Q: The target is a DDE-type integrase/transposase/recombinase from Bacilli.

Target sequence: KKFKPGYSLSDHINRKNLIQTEPTKKNKVWSTDITYIPTQQGRDYLSTIMDRYTKKVIAWDLGKRMTVELVQKTLNKAIKSQDYPEAVILHSDQGSQYTSLEYEELLKYYGMTHSFSR

Starting nanobody, numbered sequentially like the target: QVQLQESGGGLVQPGGSLRLSCAASGSVDRITVYGWYRQDPGKGRELVALIIPGDSTIYAGSVKGRFTISRDNAKNTVYLEMSSLKPEDTAVYYCNAIRKSGLLDQKFFWGQGTQVTVSS

The predicted pose of the binder on its target:
Amino acid sequence: KKFKPGYSLSDHINRKNLIQTEPTKKNKVWSTDITYIPTQQGRDYLSTIMDRYTKKVIAWDLGKRMTVELVQKTLNKAIKSQDYPEAVILHSDQGSQYTSLEYEELLKYYGMTHSFSR
Amino acid sequence: QVQLQESGGGLVQPGGSLRLSCAASGSVDRITVYGWYRQDPGKGRELVALIIPGDSTIYAGSVKGRFTISRDNAKNTVYLEMSSLKPEDTAVYYCNAIRKSGLLDQKFFWGQGTQVTVSS
Repeated sequence: KKFKPGYSLSDHINRKNLIQTEPTKKNKVWSTDITYIPTQQGRDYLSTIMDRYTKKVIAWDLGKRMTVELVQKTLNKAIKSQDYPEAVILHSDQGSQYTSLEYEELLKYYGMTHSFSR
Repeated sequence: QVQLQESGGGLVQPGGSLRLSCAASGSVDRITVYGWYRQDPGKGRELVALIIPGDSTIYAGSVKGRFTISRDNAKNTVYLEMSSLKPEDTAVYYCNAIRKSGLLDQKFFWGQGTQVTVSS
């Protein structure tokens, strides 16, 4: 079953910022984001996941398009790099790549909770 | 407002080394990515290296193993250590900073560039 682009059932549910205080140890809260990188073609997209305690990027990927696949790949790398931690909160903006059903299902598969900025 | 000033370019023989510096001033606490780019005459700017939060680094394949990007937060300075220099590394090198406050609100700041020439 396929949702239309830019729409998901979660659009009608409260998307909340779950980060009330900064974490006190690693692998409790991760932030994910996309940064435009100027290149010869105009730009690439740098997808990152950062641990909010250590302030270090634990996984990244570059892609030519801002897609769900790009951010899924980054998440898979982060999980593997940290040896499959449990109960991590992932904090993101509400970009369609992060609110897609595919991304939410991957978070659920890893037992993660999704926190959103405004 | 962010200002970037490069220094350290020059003429060097093949196999030699140089260290480029990029001093950043202004509202630098919001910079998420620093980078070095280079440009041959008549071509677009090519990414050389990035340094991102937590001092993780990304390199172009052509410079990996030979160049190192780093930064000194106390001096708000980003470095590019270049070793085993080849004539193909000849270019104007530009420092870049990316300030981000949201997905659609990214600003790029560029220095004026510093020339690196690798020639015997």

A: Every structure and binding outcome here is a prediction from a modelled interface, not a measurement.

Q: The binder's P53, in CDR2, rests against target V57 and shares a backbone hydrogen bond with it. Should I expect P53L to boost binding?

A: No, expect no real change. Leucine only grazes target M50, K55 and V57, and the hydrogen bond disappears, apparently at little cost. The starting design stays.

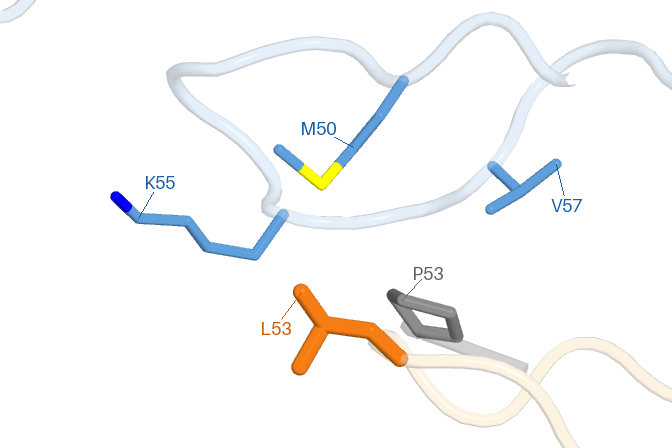
P53L beside target M50, K55 and V57, with the old side chain gray, the new one orange and target residues blue. Here and below, any dashes link polar atoms that lie close in one sampled model; the text counts only contacts that most of the models share.

Q: Binder I52 leans on target V57, while R99 in CDR3 has no lasting contact. Does I52L/R99P undermine what the starting design does well?

A: No, it is predicted to keep pace, and is not carried forward. L52 reaches target L46 and W60 as well as V57, and P99 stays unengaged. Binder K100 loses its salt bridge to target D33, so gains and losses may cancel.

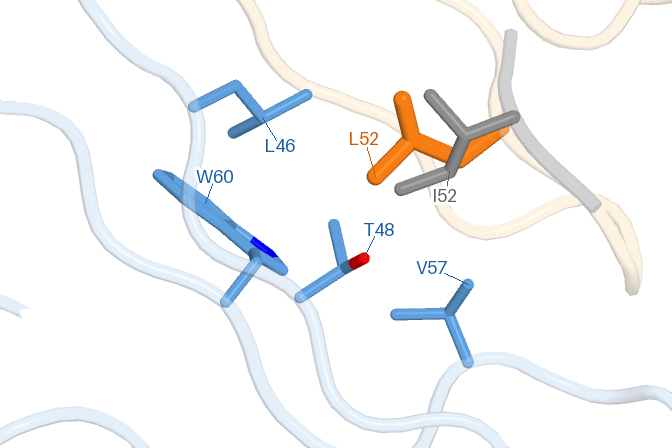
I52L with target L46, T48, V57 and W60.

Q: Binder P53 meets target V57, K100 pairs with D33 and hydrogen-bonds to the I34 backbone, and F108 lies against Y36 and P38. How would binding shift with P53I/K100F/F108Y?

A: It would likely weaken. I53 touches target V57 without the backbone bond, and Y108 gains a bond to the Y36 backbone but leaves P38. F100 sets an uncharged ring against the acidic D33, a plausible cost, though the three replacements cannot be separated.

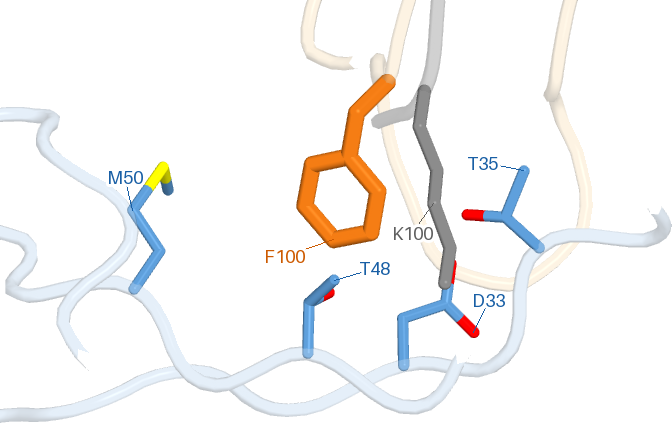
K100F near target D33, T35, T48 and M50, with the old binder overlaid on the new pose.

Q: Back at binder I52 and its contact with target V57, should I expect I52S to boost binding?

A: No, expect a decline. Serine touches target W60 instead. A small polar side chain probably covers this hydrophobic patch poorly.

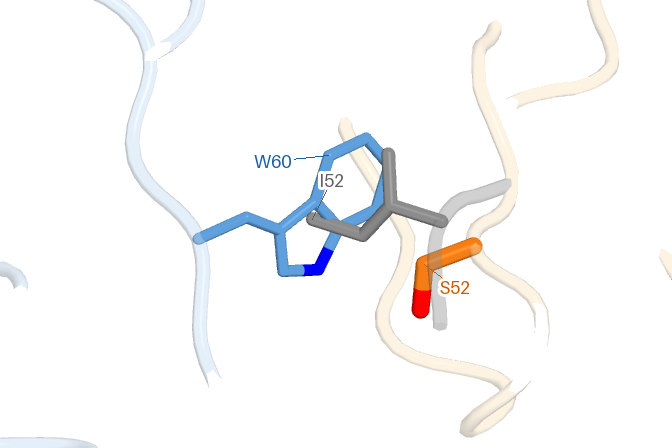
I52S and target W60, with the old binder overlaid on the new pose.

Q: Binder S56, in CDR2, hydrogen-bonds to the backbone of target V57. Does S56T undermine the starting design?

A: No, the prediction is that it builds on it, and this becomes the best design so far. T56 sits only lightly against target V57 and W60. Its added methyl may suit those nonpolar neighbours, but the contacts do not clearly explain the gain.

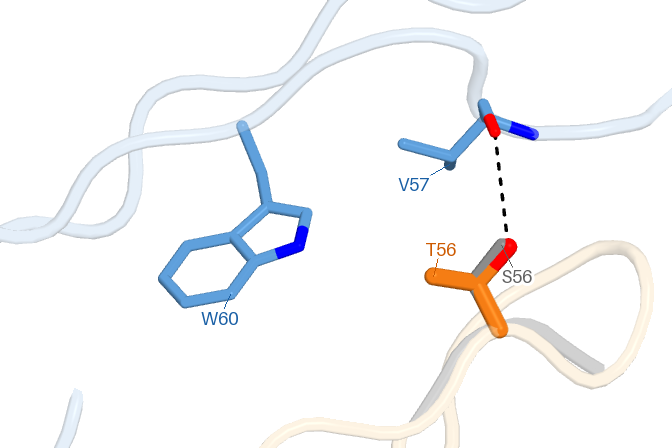
S56T beside target V57 and W60.

Q: Binder G54 skims target K55 and K56. Q106, in CDR3, lies along target T35 and Y36 and bonds to the Y36 backbone. How would binding shift with G54Q/Q106Y?

A: It would likely weaken sharply. Q54 meets target K55, and Y106 keeps its neighbours but bonds to the I34 backbone instead. Binder K100 loses its own bond to I34, and framework R45 loses a backbone bond with target Q40. Either larger side chain could be disturbing the fit.

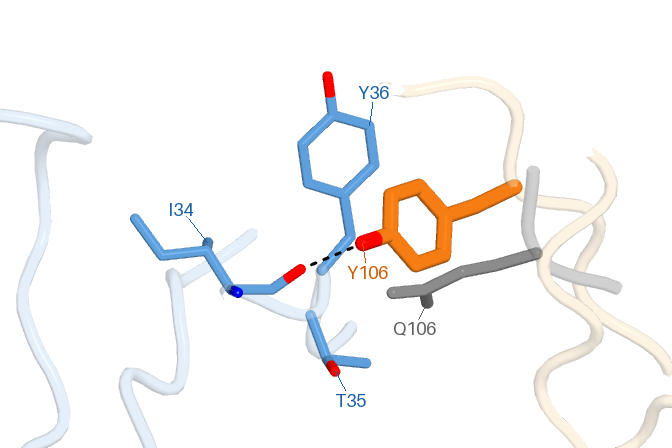
Q106Y with target I34, T35 and Y36.

Q: Binder I98, in CDR3, sits against target T35. Should I expect I98L to boost binding?

A: No, expect a decline. Leucine still touches T35, and binder Q106 even gains a bond to the target's I34 backbone. The contacts leave the loss unexplained, though isoleucine's particular shape may fit better.

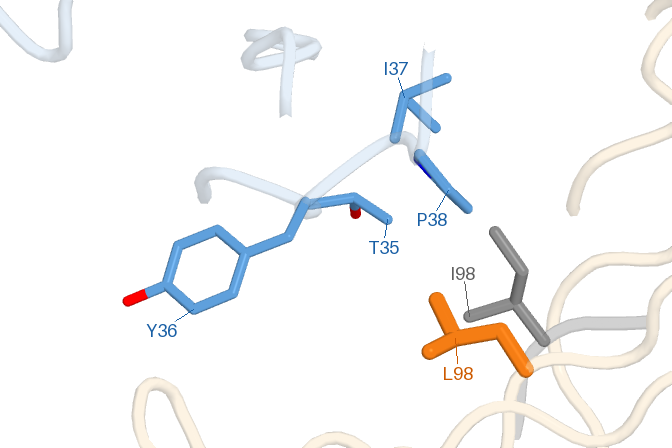
I98L beside target T35, Y36, I37 and P38.

Q: Binder I58, in CDR2, spans target L46 and W60, I98 meets T35, and L104 brushes Y36. Does I58L/I98V/L104F undermine the best design so far?

A: Yes, it is predicted to. V98 retains target T35 and F104 finds M66, but L58 holds only W60, and binder R45 loses its bond with target Q40. Thinner hydrophobic coverage may contribute, though no single replacement can be blamed.

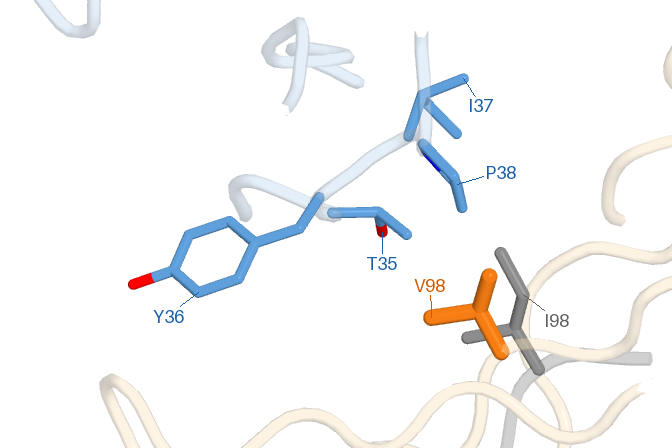
I98V beside target T35, Y36, I37 and P38.

Q: Binder V33, in CDR1, just reaches target T35, binder T57 has no stable partner, and L104 brushes target Y36. How would binding shift with V33I/T57V/L104P?

A: It would probably not shift. The longer I33 settles onto target T35, while binder V57 and P104 make no steady contact. The extra packing brings no net benefit here, so the S56T design stays.

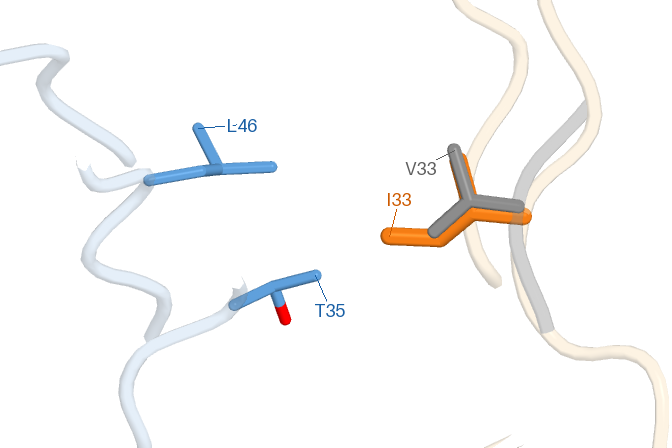
V33I near target T35 and L46.

Q: In CDR2, binder L50 rests on target I37, and I58 on L46 and W60. Should I expect L50F/I58L to boost binding?

A: No, expect a steep decline. F50 trades target I37 for L46, L58 keeps only W60, and the bond between binder R45 and target Q40 goes. Both new residues are hydrophobic, which suggests that shape matters as well as greasiness.

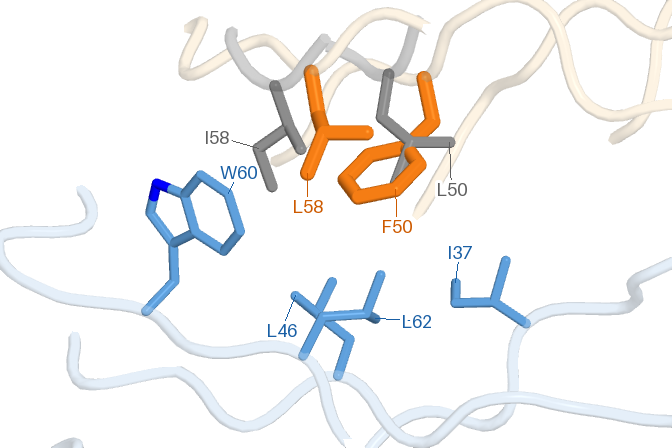
L50F and I58L with target I37, L46, W60 and L62.

Q: In the best design so far, binder I52 contacts target L46 and V57, while P53 only skims M50, K55, K56 and V57. Does I52V/P53A undermine that design?

A: No, it is predicted to build on it, and becomes the new best. V52 keeps only target V57, but A53 forms a backbone hydrogen bond with it, and binder T56 now nestles against it too. Binder Y37 also meets target I37. The smaller pair may let CDR2 lie closer to the target's strand.

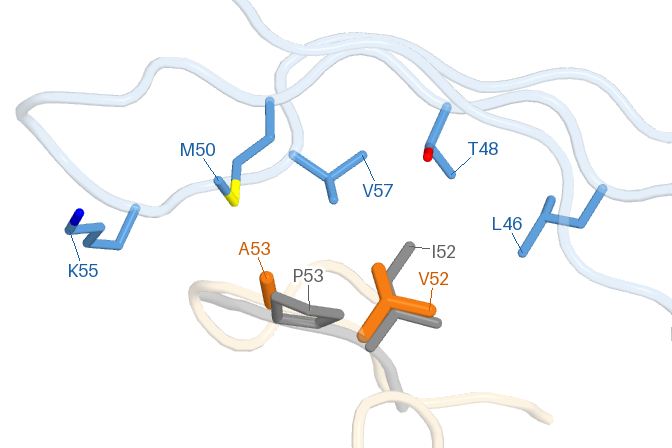
I52V and P53A with target L46, T48, M50, K55 and V57.

Q: Binder K100 engages target D33 and the I34 backbone, and F108 covers Y36 and P38. How would binding shift with K100A/F108V?

A: It would likely weaken greatly. A100 makes no lasting contact, V108 hardly reaches target P38, and binder A53 and T56 lose their bonds to the target's V57 backbone. A new salt bridge from binder D55 to target K56 apparently cannot make up for shrinking both CDR3 side chains.

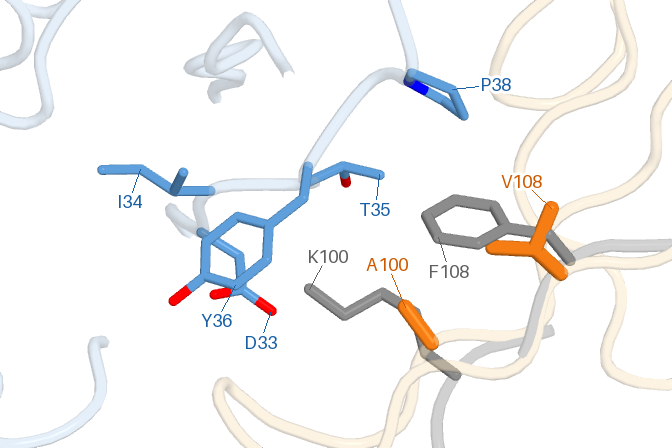
K100A and F108V with target D33, I34, T35, Y36 and P38.

Q: Binder V28, in CDR1, has no steady contact, V33 grazes target T35, and V52 rests on target V57. Should I expect V28T/V33I/V52L to boost binding?

A: Yes, a boost is likely, and this is now the best design so far. T28 remains unengaged, I33 presses on target T35, and L52 spans L46 and V57. Fuller packing is a plausible reason. Both I33 and L52 appeared earlier in variants that only tied, so their value may depend on the surrounding residues.

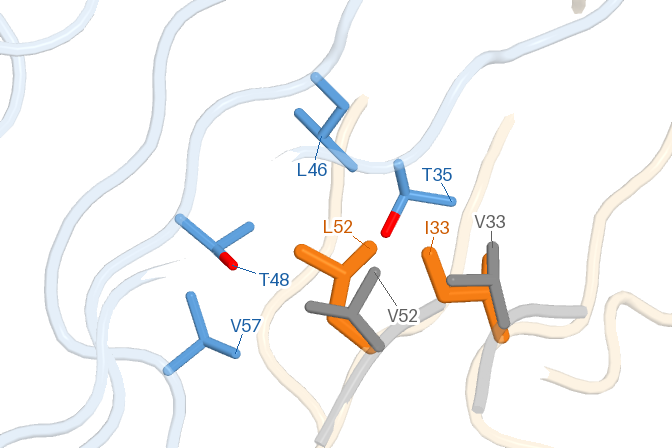
V33I and V52L with target T35, L46, T48 and V57.

Q: Binder L52 covers target L46 and V57, K100 bonds to D33, I34 and T35, and L103 rests on D93. Does L52R/K100R/L103P undermine the best design so far?

A: Yes, severely, according to the prediction. The binder shifts position, and R52 takes over the salt bridge to target D33 and bonds to T48. R100 and P103 lose steady contact, and binder A53 and T56 lose their bonds to target V57. Putting a charge at a hydrophobic position may help displace the binder, though the other replacements could too.

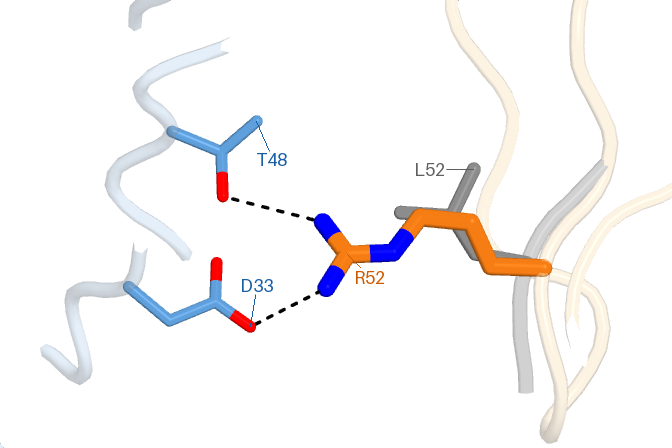
L52R with target D33 and T48, with the old binder overlaid on the new pose.

Q: Binder F108 lies against target Y36 and P38. How would binding shift with F108L alone?

A: It would probably not shift, so F108 stays. Leucine keeps target P38 but leaves Y36, and the bond to target Q40 passes from binder R45 to G44. A sizeable nonpolar side chain seems sufficient here, even without a ring.

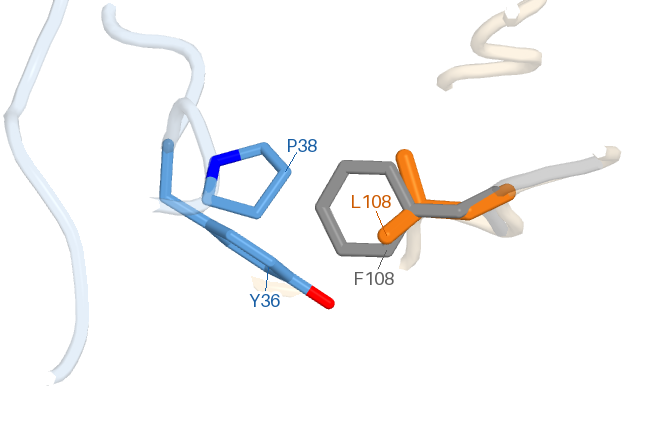
F108L beside target Y36 and P38.

Q: Binder I33 and I98 both contact target T35, and L50 contacts I37. Should I expect I33L/L50F/I98T to boost binding?

A: No, expect a decline. F50 keeps target I37, but L33 only skims T35, I37 and L46, and T98 scarcely reaches T35. Looser packing around T35 may be responsible, although F50 could share the cost.

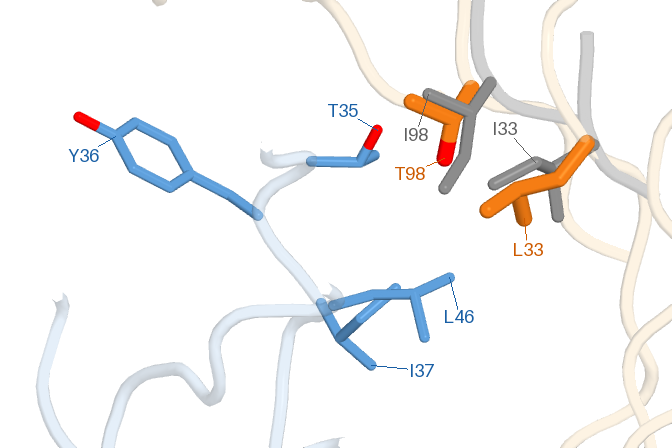
I33L and I98T with target T35, Y36, I37 and L46.

Q: Which design is best overall?

A: The one carrying V28T/V33I/I52L/P53A/S56T. It is predicted to bind far better than the starting design, with a confidently modelled interface.

Final sequence: QVQLQESGGGLVQPGGSLRLSCAASGSTDRITIYGWYRQDPGKGRELVALILAGDTTIYAGSVKGRFTISRDNAKNTVYLEMSSLKPEDTAVYYCNAIRKSGLLDQKFFWGQGTQVTVSS

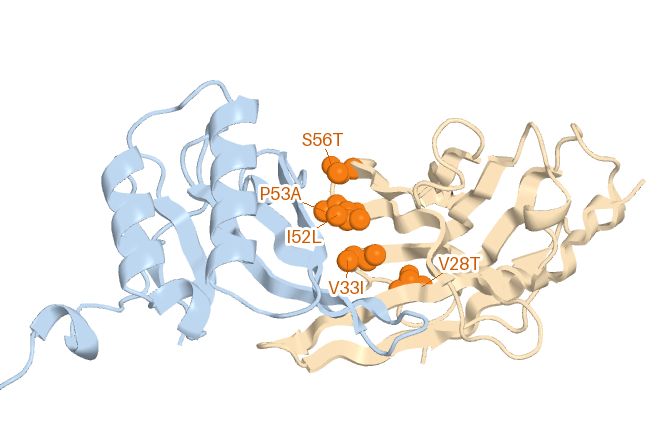
The whole final complex, with the target pale blue, the binder pale orange and side chains that differ from the start as orange spheres.

Q: What does this target want from a binder?

A: The predictions favor well-fitted nonpolar side chains along its strands. In CDR2, that means binder L50 on target I37, L52 on L46 and V57, and I58 on L46 and W60. Beside them, a small A53 and T56 hydrogen-bond to the target's V57 backbone.

Along target D33 to P38, they favor binder I33 and I98 against T35, Q106 bonding to the Y36 backbone, and phenylalanine or leucine at 108 over P38, which framework Y37 and W110 also cover. Lysine at 100 supplies the charge for target D33. One variant loses that salt bridge and still ties, but every variant replacing the lysine fares worse.

They disfavor serine at binder position 52 and leucine at 98, each tested alone. Arginine at 52, phenylalanine at 50, leucine at 58 and the G54Q/Q106Y pair also look best avoided, though the evidence against each comes only from combined replacements.